The target is a DUF86 domain-containing protein from Eubacteriales, and the starting design is a helical minibinder of 93 residues.

Target sequence: MPRIEDSERDINIISHILDYCRDIETTHAEFSRSKEKFFLTRTYQNAVGMCVLQIGELVKHLSPAFTKAHPSIDWRSAARARDIYAHHYGRMDFEIAWETATTVIDELTAFCEEYLS

Starting design: SLYEKAIEVLLKEAKSPGDEEAAVKAGTEYLKEVIEKEKFTTKDEVLNAAGKLAQALKEEVDSPEDEARISELMLKVYDRAKKYLEKKNAKNQ

In silico complex, binder last:
């Protein structure tokens, strides 16, 4: 059985993940959820990227019991989202970054909202 | 090269507005060359190339205002290059 401390920690982590997901939604609204603007506007990319990096760090701290219990989310890929948005490697894969910022985040948002409801 | 000219003219226009049409045209001519050389068939391929050009330009400026102007210029460059691709695709059908 998972420890009570792990369950409280996981709930807290999911709550913070949802906060960053909602920050991404706010950023999309500011830029009209435009794929063209995302590819061509560094402030859009950076605002989303900061949230995705924070989500990836939070996911790494979820208990193994939690991630095993919820396989509908690809937690391993979510934890590795940093590589998609890494400017210091000199290249961003814009198609994958956009997919992460839209489809993946929408699925994660829905999961977090349901879990916390 | 068309790349070097596009960088030079777009960067100059972003830093000191003077001839937006010439800058957008320079960027567009570069993207047309890329479309032909790489045999792009989709608008997403063109958008990716436009994004890489925009990223290179933004590495050369320090101010948010100049970055915003680069974004505005590059949206126009992308629109023209996309229209060029669409006309090319219609002829190849």
């Amino acid at each position: 059985m998972p420890r009570i401390e792990d369950s409280e920690r996981d709930i807290n982590i999911i709550s913070h993940i949802l906060d960053y997901c909602r920050d991404i939604e706010t950023t999309h609204a500011e830029f009209s959820r435009s794929k063209e603007k995302f590819f061509l506007t560094r402030t859009y990319q950076n605002a989303v990227g900061m949230c995705v990096l924070q989500i990836g760090e939070l996911v790494k701290h979820l208990s193994p019991a939690f991630t095993k219990a919820h396989p509908s989310i690809d937690w391993r890929s979510a934890a590795r989202a940093r590589d998609i948005y890494a400017h210091h490697y000199g290249r961003m894969d814009f198609e994958i970054a956009w997919e992460t910022a839209t489809t993946v985040i929408d699925e994660l948002t829905a999961f977090c909202e349901e879990y916390l409801s | 090269s068309l790349y070097e000219k596009a960088i030079e003219v777009l960067l100059k226009e972003a830093k000191s507005p003077g001839d937006e049409e010439a800058a957008v045209k320079a960027g567009t001519e570069y993207l047309k060359e890329v479309i032909e050389k790489e045999k792009f068939t989709t608008k997403d391929e063109v958008l990716n190339a436009a994004g890489k050009l925009a990223q290179a330009l933004k590495e050369e400026v320090d101010s948010p205002e100049d970055e915003a102007r680069i974004s505005e210029l590059m949206l126009k460059v992308y629109d023209r290059a996309k229209k060029y691709l669409e006309k090319k695709n219609a002829k190849n059908q």

The binder rests its third and fourth helices against the target's Lys35 to Arg42 stretch. On helix 3, Asp44 forms a salt bridge with target Lys35, Leu47 lies against target Phe39 and Leu40, and Lys58 meets target Leu40 and Arg42. On helix 4, Glu67 pairs with target Arg42, while Leu75 and Tyr78 lean on target Glu36.

All structures and binding outcomes here are computed, not measured. Each trial makes swaps in the binder and is compared with the working design, the best so far. Swaps carry forward only where stated.

## Trial 1: positions 50 and 58

What do Ala50→Gln and Lys58→Glu do? Both sit on helix 3, where Ala50 grazes target Leu40, and Lys58 hydrogen-bonds to that residue's backbone and to target Arg42.

Result: Computed binding goes down, and the binder cannot be placed reliably. Glutamate cannot donate lysine's side-chain hydrogen bond, and glutamine may crowd Leu40, so either could be responsible.

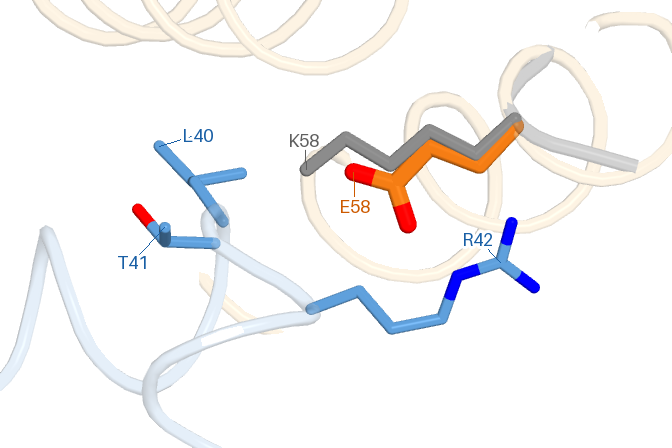
Lys58→Glu, overlaid on the earlier pose near target Leu40, Thr41 and Arg42, with the old side chain gray, the new one orange and target residues blue. These views use one predicted model apiece and draw its polar contacts as dashes; the text follows the consensus of the predictions, so the two can differ.

## Trial 2: positions 2 and 51

How do Leu2→Asn and Gly51→Ala fare? Leu2, on helix 1, has no lasting target contact, while Gly51, on helix 3, brushes target Phe39, Leu40 and Phe94.

Result: The pair is predicted to strengthen binding and joins the working design. Ala51 nestles against both phenylalanines, and binder Leu75 gains contact with target Lys37. Asn2 stays off the interface. Alanine's methyl may fill a small hydrophobic gap, though its effect is not isolated.

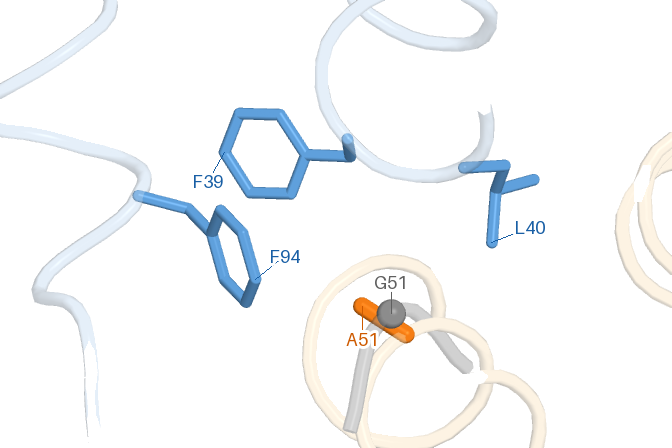
Gly51→Ala beside target Phe39, Leu40 and Phe94.

## Trial 3: positions 44 and 78

What follows from Asp44→Glu and Tyr78→Phe? Asp44 pairs with target Lys35 and lies near the like-charged Glu95. Tyr78 rests on target Glu36.

Result: The predicted effect is negative. Phe78 keeps the Glu36 contact, but Glu44 only skims Lys35 and Glu95. The longer side chain may hold its charge in the wrong place for the salt bridge.

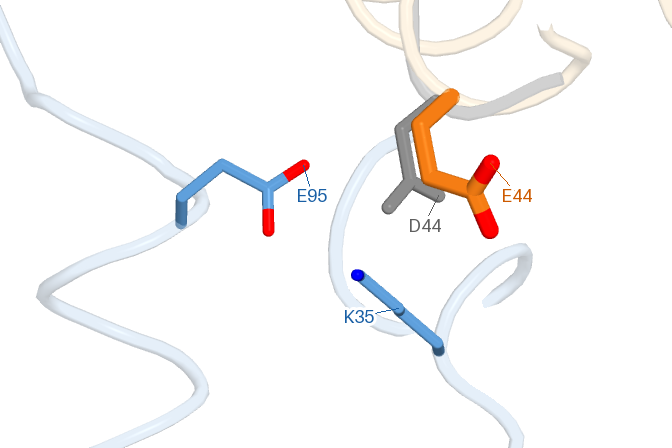
Asp44→Glu with target Lys35 and Glu95.

## Trial 4: positions 40 and 48

What about Phe40→Leu and Asn48→Thr? The binder's Phe40 sits in a loop with no persistent target contact, and Asn48, on helix 3, lightly meets target Phe39 and Phe94.

Result: Computed binding is essentially unchanged. The new leucine stays clear of the target, and Thr48 only grazes Phe39 and Glu95, suggesting that neither position contributes much.

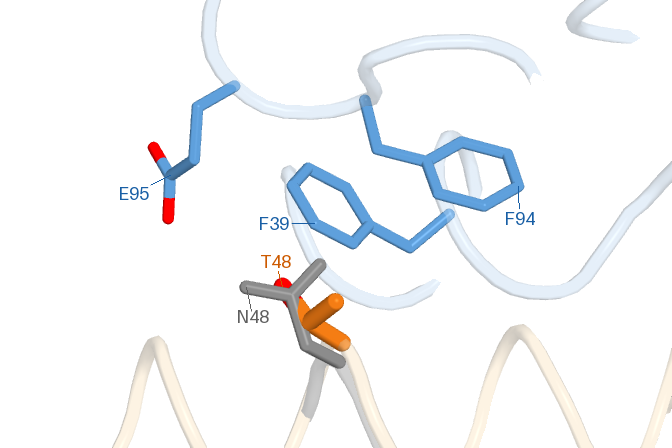
Asn48→Thr near target Phe39, Phe94 and Glu95.

## Trial 5: positions 58 and 69

What happens with Lys58→Asn and Arg69→Lys? In the working design, Lys58 hydrogen-bonds to the backbone of target Leu40. Arg69, on helix 4, makes no regular contact.

Result: The change is computed to be strongly favorable, and both swaps are kept. Asn58 lies against target Arg42 and hydrogen-bonds to it through its own backbone, while Lys69 remains uninvolved. Binder Ser71 moves its hydrogen bond from the Leu40 backbone to target Thr41, and binder Met74 gains contact with Leu40. A shorter, neutral residue beside the positive Arg42 may let both helices settle more snugly.

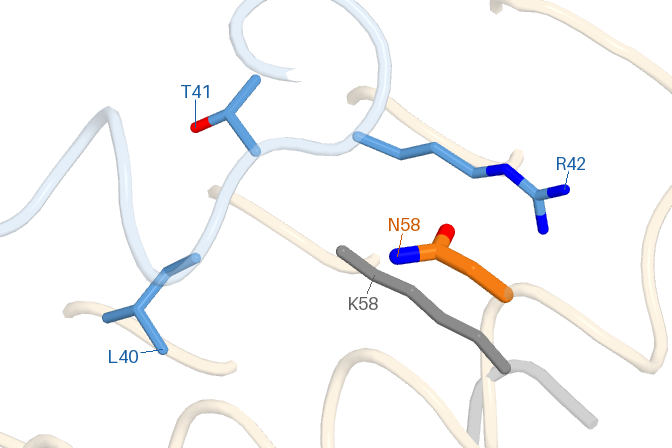
Lys58→Asn beside target Leu40, Thr41 and Arg42.

## Trial 6: positions 31 and 48

How do Leu31→Met and Asn48→Thr compare? Leu31, on helix 2, is outside the interface, and Asn48 brushes target Phe39 and Phe94.

Result: The predicted effect is neutral. Met31 finds no target partner and Thr48 merely skims Phe39, consistent with both being peripheral.

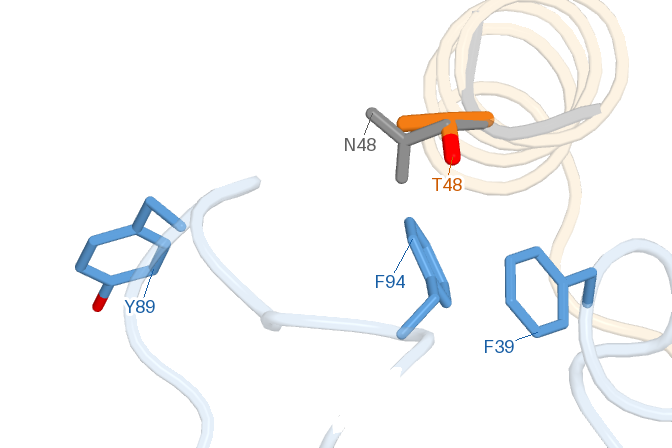
Asn48→Thr with target Phe39, Tyr89 and Phe94.

## Trial 7: positions 47 and 67

What comes of Leu47→Asn and Glu67→Leu? Leu47 sits among target Lys35, Glu36, Phe39 and Leu40. Glu67 lies against target Arg42 and forms a salt bridge with it.

Result: These swaps are predicted to destabilize the complex greatly. Asn47 retains only Phe39. Leu67 touches Arg42 without a charge pair, and binder Asn58 loses its backbone hydrogen bond. A small polar residue probably suits the greasy patch around position 47 poorly, although the losses at Arg42 may contribute.

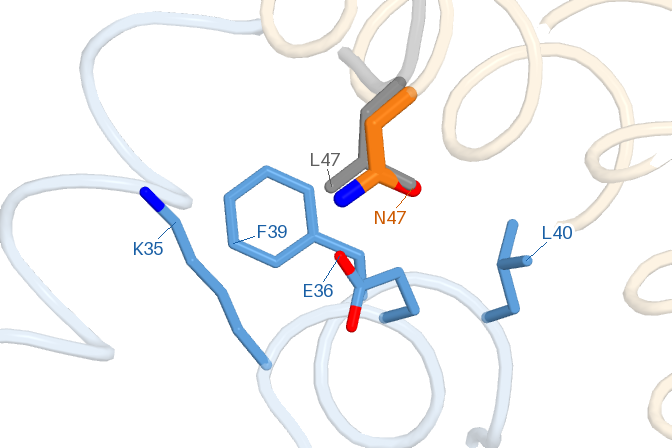
Leu47→Asn among target Lys35, Glu36, Phe39 and Leu40.

## Trial 8: positions 51 and 78

What do Ala51→Gly and Tyr78→Phe bring? Ala51 contacts target Phe39 and Phe94, and Tyr78 contacts target Glu36.

Result: Computed binding stays about level. Gly51 makes only glancing contacts, and Phe78 still rests on Glu36. The tyrosine hydroxyl seems dispensable, which points to Asp44→Glu as the likelier cost in trial 3. Alanine's methyl also looks less important here than trial 2 suggested.

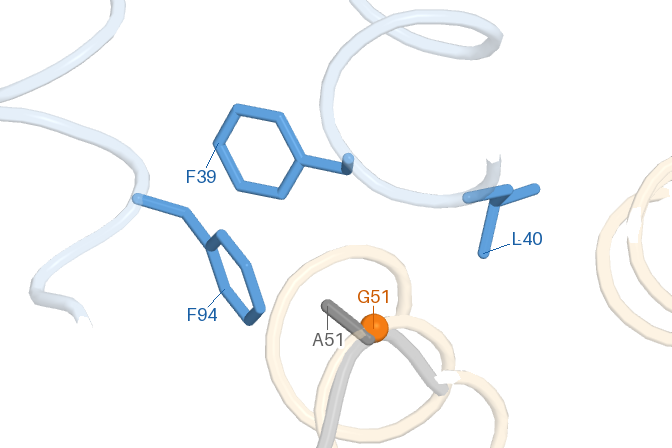
Ala51→Gly near target Phe39, Leu40 and Phe94.

## Trial 9: positions 40, 48 and 67

What is the effect of Phe40→Leu, Asn48→Thr and Glu67→Trp together? Binder Phe40 is off the interface, Asn48 grazes target Phe39 and Phe94, and Glu67 pairs with target Arg42.

Result: The set is predicted to stabilize the complex, and all three swaps enter the working design. Trp67 lies against Arg42 with no salt bridge, while the other two remain peripheral. Those two were neutral on an earlier design in trial 4, so tryptophan is the likely source of the gain. Its broad ring can favorably cover an arginine's flat, charged end.

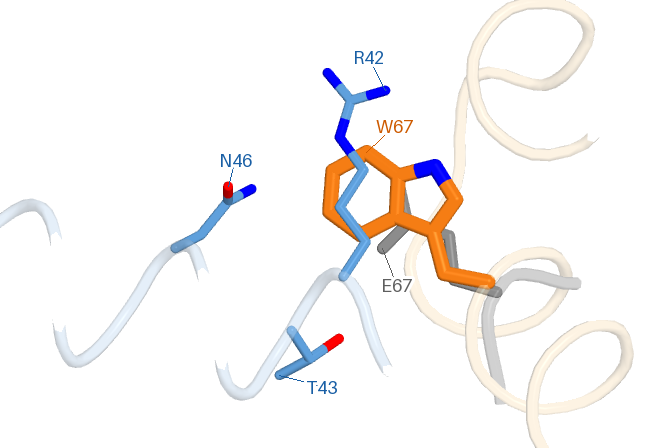
Glu67→Trp beside target Arg42, Thr43 and Asn46.

## Trial 10: positions 55, 58 and 75

How does the design take Gln55→Lys, Asn58→Glu and Leu75→Ile? Gln55, on helix 3, touches target Gly90 and Phe94. Asn58 engages target Arg42, and Leu75 spans target Glu36, Lys37 and Leu40.

Result: Together they are predicted to weaken binding. Lys55 keeps Phe94 and hydrogen-bonds to target Gln45. Glu58 touches Arg42 but lacks the backbone hydrogen bond, and forms no salt bridge despite its charge. Ile75 retains only Leu40, from which binder Ala54 and Met74 withdraw. Looser packing may explain the decline, but no single swap can be blamed.

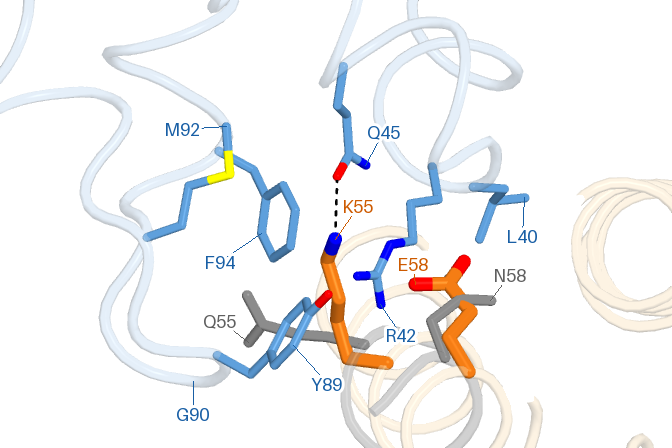
Gln55→Lys and Asn58→Glu with target residues including Leu40, Arg42, Gln45, Gly90 and Phe94.

## Trial 11: positions 55 and 78

Where do Gln55→Phe and Tyr78→Lys lead? Gln55 meets target Gly90 and Phe94, and Tyr78 leans on target Glu36.

Result: This combination is computed to be unfavorable. Phe55 contacts target Tyr89 instead. Lys78 touches target Leu40, and both it and binder Lys82 form salt bridges with Glu36. However, binder Asp79 now approaches that same acid, and Leu75 loses target Glu36 and Lys37. The new charge pairs apparently fail to offset the repulsion and lost packing.

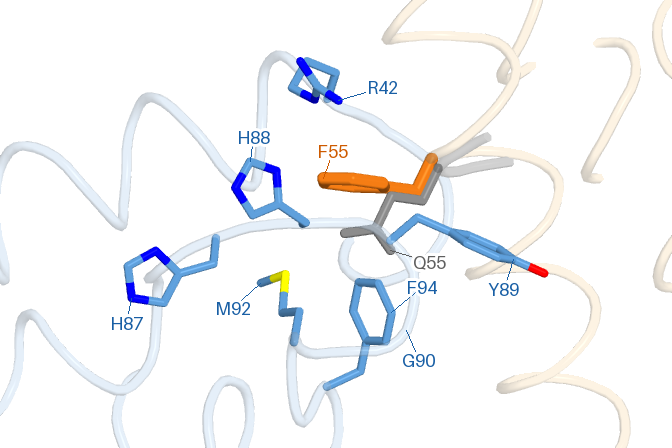
Gln55→Phe with target residues including Tyr89, Gly90 and Phe94.

## Trial 12: positions 54 and 75

What results from Ala54→Leu and Leu75→Lys? Ala54, on helix 3, and Leu75 both contact target Leu40, and Leu75 also reaches target Glu36 and Lys37.

Result: Computed binding goes down sharply, and the binder adopts a different pose. Leu54 meets target Phe39, while Lys75 touches Leu40 and hydrogen-bonds to its backbone. Extra bulk or added charge may disrupt the close hydrophobic fit around Leu40.

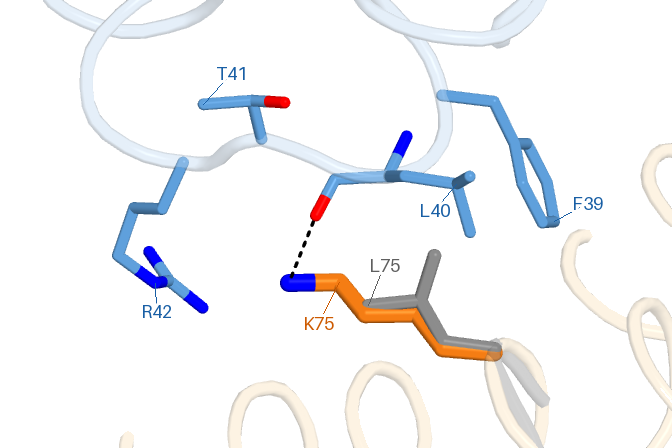
Leu75→Lys near target Phe39, Leu40, Thr41 and Arg42, with the old binder overlaid on the new pose.

## Trial 13: positions 47 and 59

How do Leu47→Phe and Glu59→Leu perform? Leu47 fits among target Lys35, Glu36, Phe39 and Leu40, and Glu59, on helix 3, forms a salt bridge with target Arg42.

Result: The predicted effect is strongly negative, with no dependable binding pose. A rigid ring may fit poorly in leucine's place, and Leu59 cannot pair with Arg42. The two effects cannot be separated.

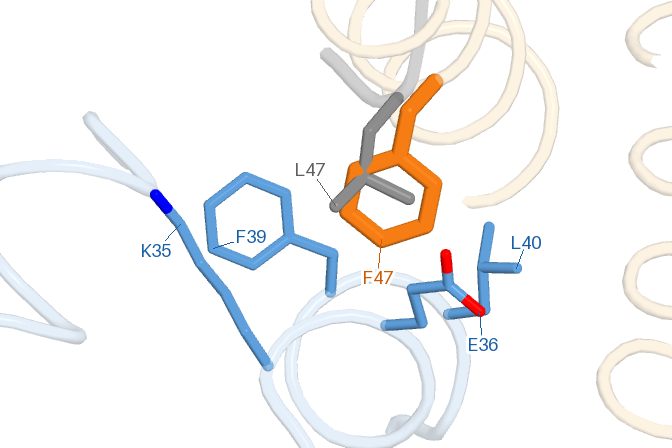
Leu47→Phe among target Lys35, Glu36, Phe39 and Leu40.

## Trial 14: positions 44 and 58

What do Asp44→Phe and Asn58→Ser change? Asp44 pairs with target Lys35, and Asn58 lies against target Arg42, bonded through its backbone.

Result: The pair is predicted to weaken binding severely, leaving the binder's position uncertain. Phenylalanine cannot form the salt bridge, and serine may be too small to support Arg42.

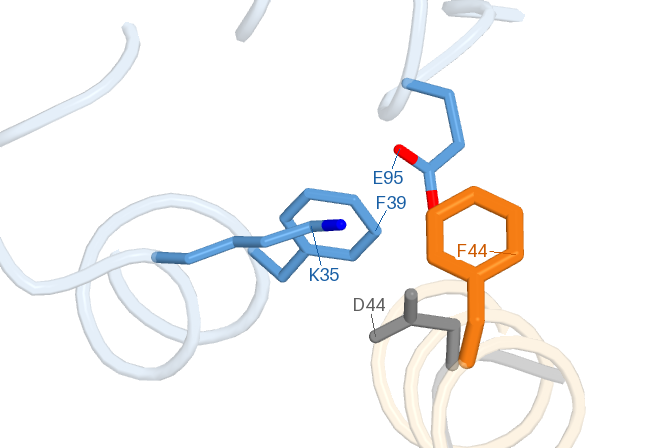
Asp44→Phe, overlaid on the earlier pose near target Lys35, Phe39 and Glu95.

## Trial 15: positions 44, 71 and 74

What about Asp44→Asn, Ser71→Ala and Met74→Leu? Asp44 pairs with target Lys35. On helix 4, Ser71 hydrogen-bonds to target Thr41 and Met74 rests on target Leu40.

Result: Computed binding drops steeply, and the binder moves to another pose. Asn44 touches target Thr26 and hydrogen-bonds to Thr27. Leu74 meets target Met50, and Ala71 brushes target Met50 and Leu53. Removing a charge and a hydroxyl together may erase the polar contacts that locate the binder.

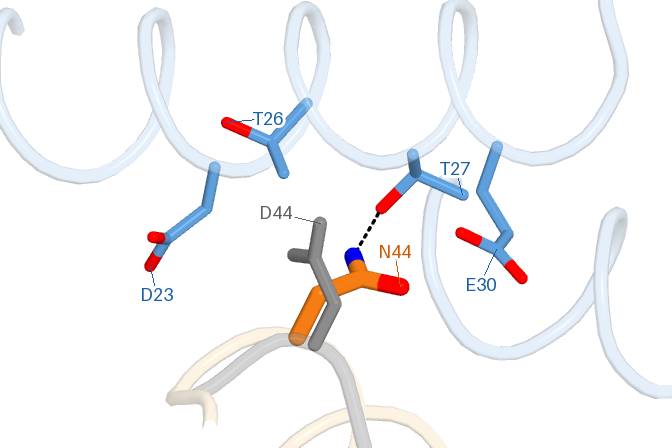
Asp44→Asn near target Asp23, Thr26, Thr27 and Glu30, with the old binder overlaid on the new pose.

## Trial 16: positions 59 and 78

What follows Glu59→Ser and Tyr78→Glu? Glu59 pairs with target Arg42, and Tyr78 lies on target Glu36.

Result: The swaps are computed to be highly unfavorable, and no trustworthy pose emerges. Serine gives up the charge pair, while Glu78 would put an acid beside an acid. Either could account for the outcome.

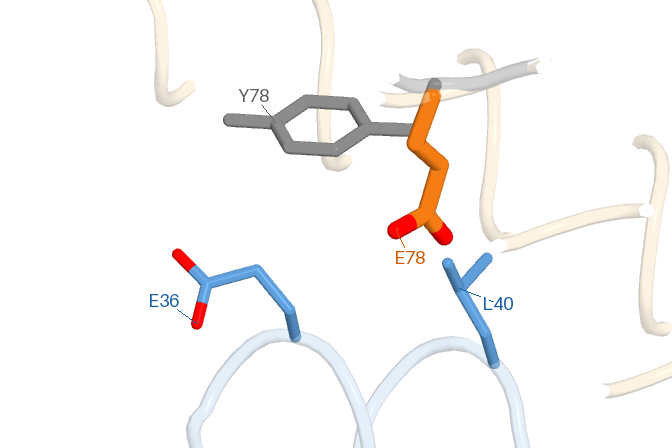
Tyr78→Glu, overlaid on the earlier pose beside target Glu36 and Leu40.

## Trial 17: positions 47 and 67

How do Leu47→Lys and Trp67→Met fare? Leu47 contacts target Lys35, Glu36, Phe39 and Leu40, while Trp67 covers target Arg42.

Result: This change is predicted to destabilize the complex substantially, and the binder's placement is unresolved. Lysine would bring charge to a hydrophobic patch next to target Lys35, and methionine offers Arg42 no aromatic face. Both may matter.

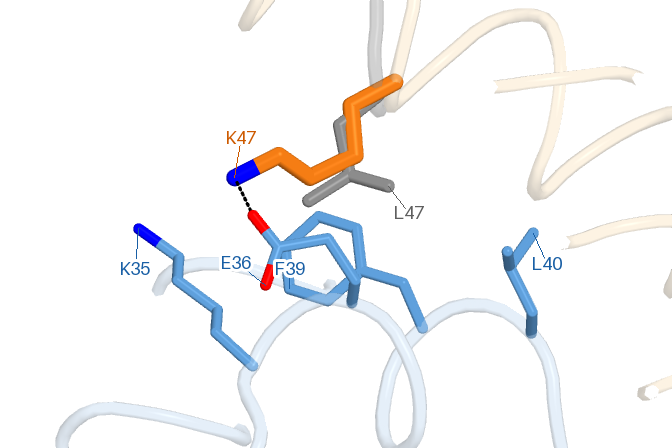
Leu47→Lys with target Lys35, Glu36, Phe39 and Leu40.

## Trial 18: positions 44, 51 and 78

What happens with Asp44→Arg, Ala51→Ile and Tyr78→His? Asp44 pairs with target Lys35 near Glu95, Ala51 touches target Phe39 and Phe94, and Tyr78 meets target Glu36.

Result: Computed binding goes far down. Arg44 forms a salt bridge with Glu95 instead, Ile51 keeps both phenylalanines, and His78 touches target Leu40 and hydrogen-bonds to Glu36. Yet binder Leu47 loses Glu36, and Ala54 and Met74 lose Leu40. The larger residues at 44 and 51 may prop the helices away from the target.

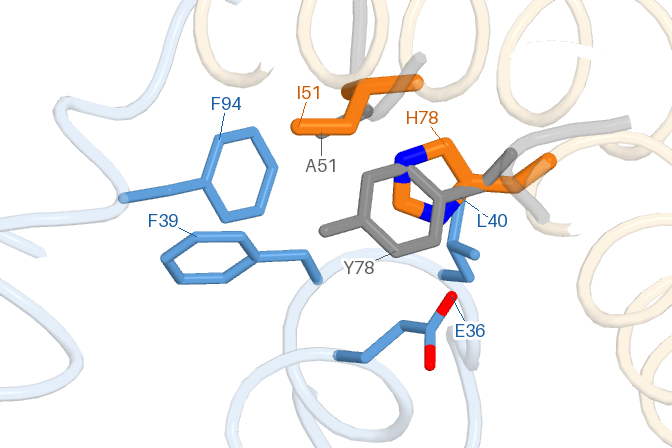
Ala51→Ile and Tyr78→His near target Glu36, Phe39, Leu40 and Phe94.

## Trial 19: positions 44 and 52

What comes of Asp44→Gln and Lys52→Phe? Asp44 pairs with target Lys35, and Lys52, on helix 3, only skims target Phe94.

Result: The predicted effect is large and negative, and the binder has no well-defined pose. Neutral glutamine cannot make the salt bridge, a plausible cause, though the new ring at 52 may also interfere.

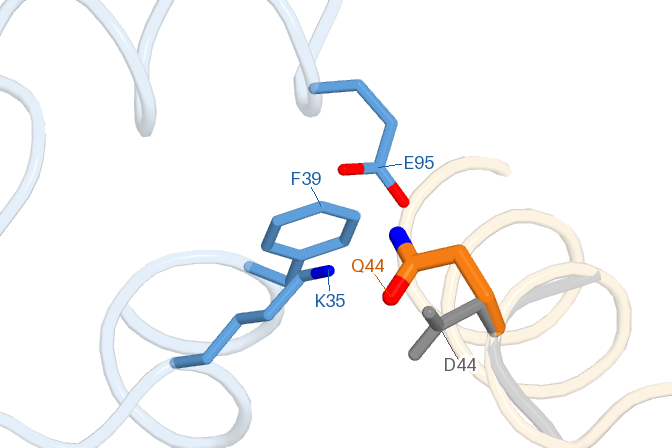
Asp44→Gln, overlaid on the earlier pose near target Lys35, Phe39 and Glu95.

## The final design

The best design comes from trial 9. It carries Leu2→Asn, Phe40→Leu, Asn48→Thr, Gly51→Ala, Lys58→Asn, Glu67→Trp and Arg69→Lys. It is predicted to bind far better than the starting design, with a confidently modelled interface.

Final sequence: SNYEKAIEVLLKEAKSPGDEEAAVKAGTEYLKEVIEKEKLTTKDEVLTAAAKLAQALNEEVDSPEDWAKISELMLKVYDRAKKYLEKKNAKNQ

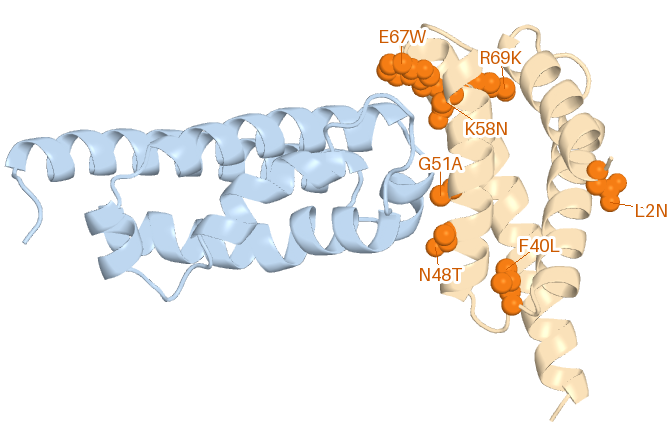
The final complex, with the target pale blue, the binder pale orange and side chains that differ from the start as orange spheres.

## What this target wants

The predictions favor close hydrophobic packing around target Phe39, Leu40 and Phe94: leucines at binder positions 47 and 75, small residues at 51 and 54, and methionine at 74. Gln55 extends the contact to target Gly90.

At target Arg42, they favor a compact, neutral Asn58, an acidic Glu59 and an aromatic Trp67, with Ser71 hydrogen-bonding to neighboring Thr41. Target Lys35 is best served by aspartate at 44, since every variant replacing it has lower computed binding, even with glutamate. Against target Glu36, either tyrosine or phenylalanine appears to suit position 78.

The predictions argue against polar or aromatic replacements for Leu47, added bulk at 51 or 54, lysine at 75, glutamate at 58 and charge at 78. They also caution against gaining a salt bridge at the expense of packing. Because the swaps always come in groups, these preferences for individual positions remain inferences.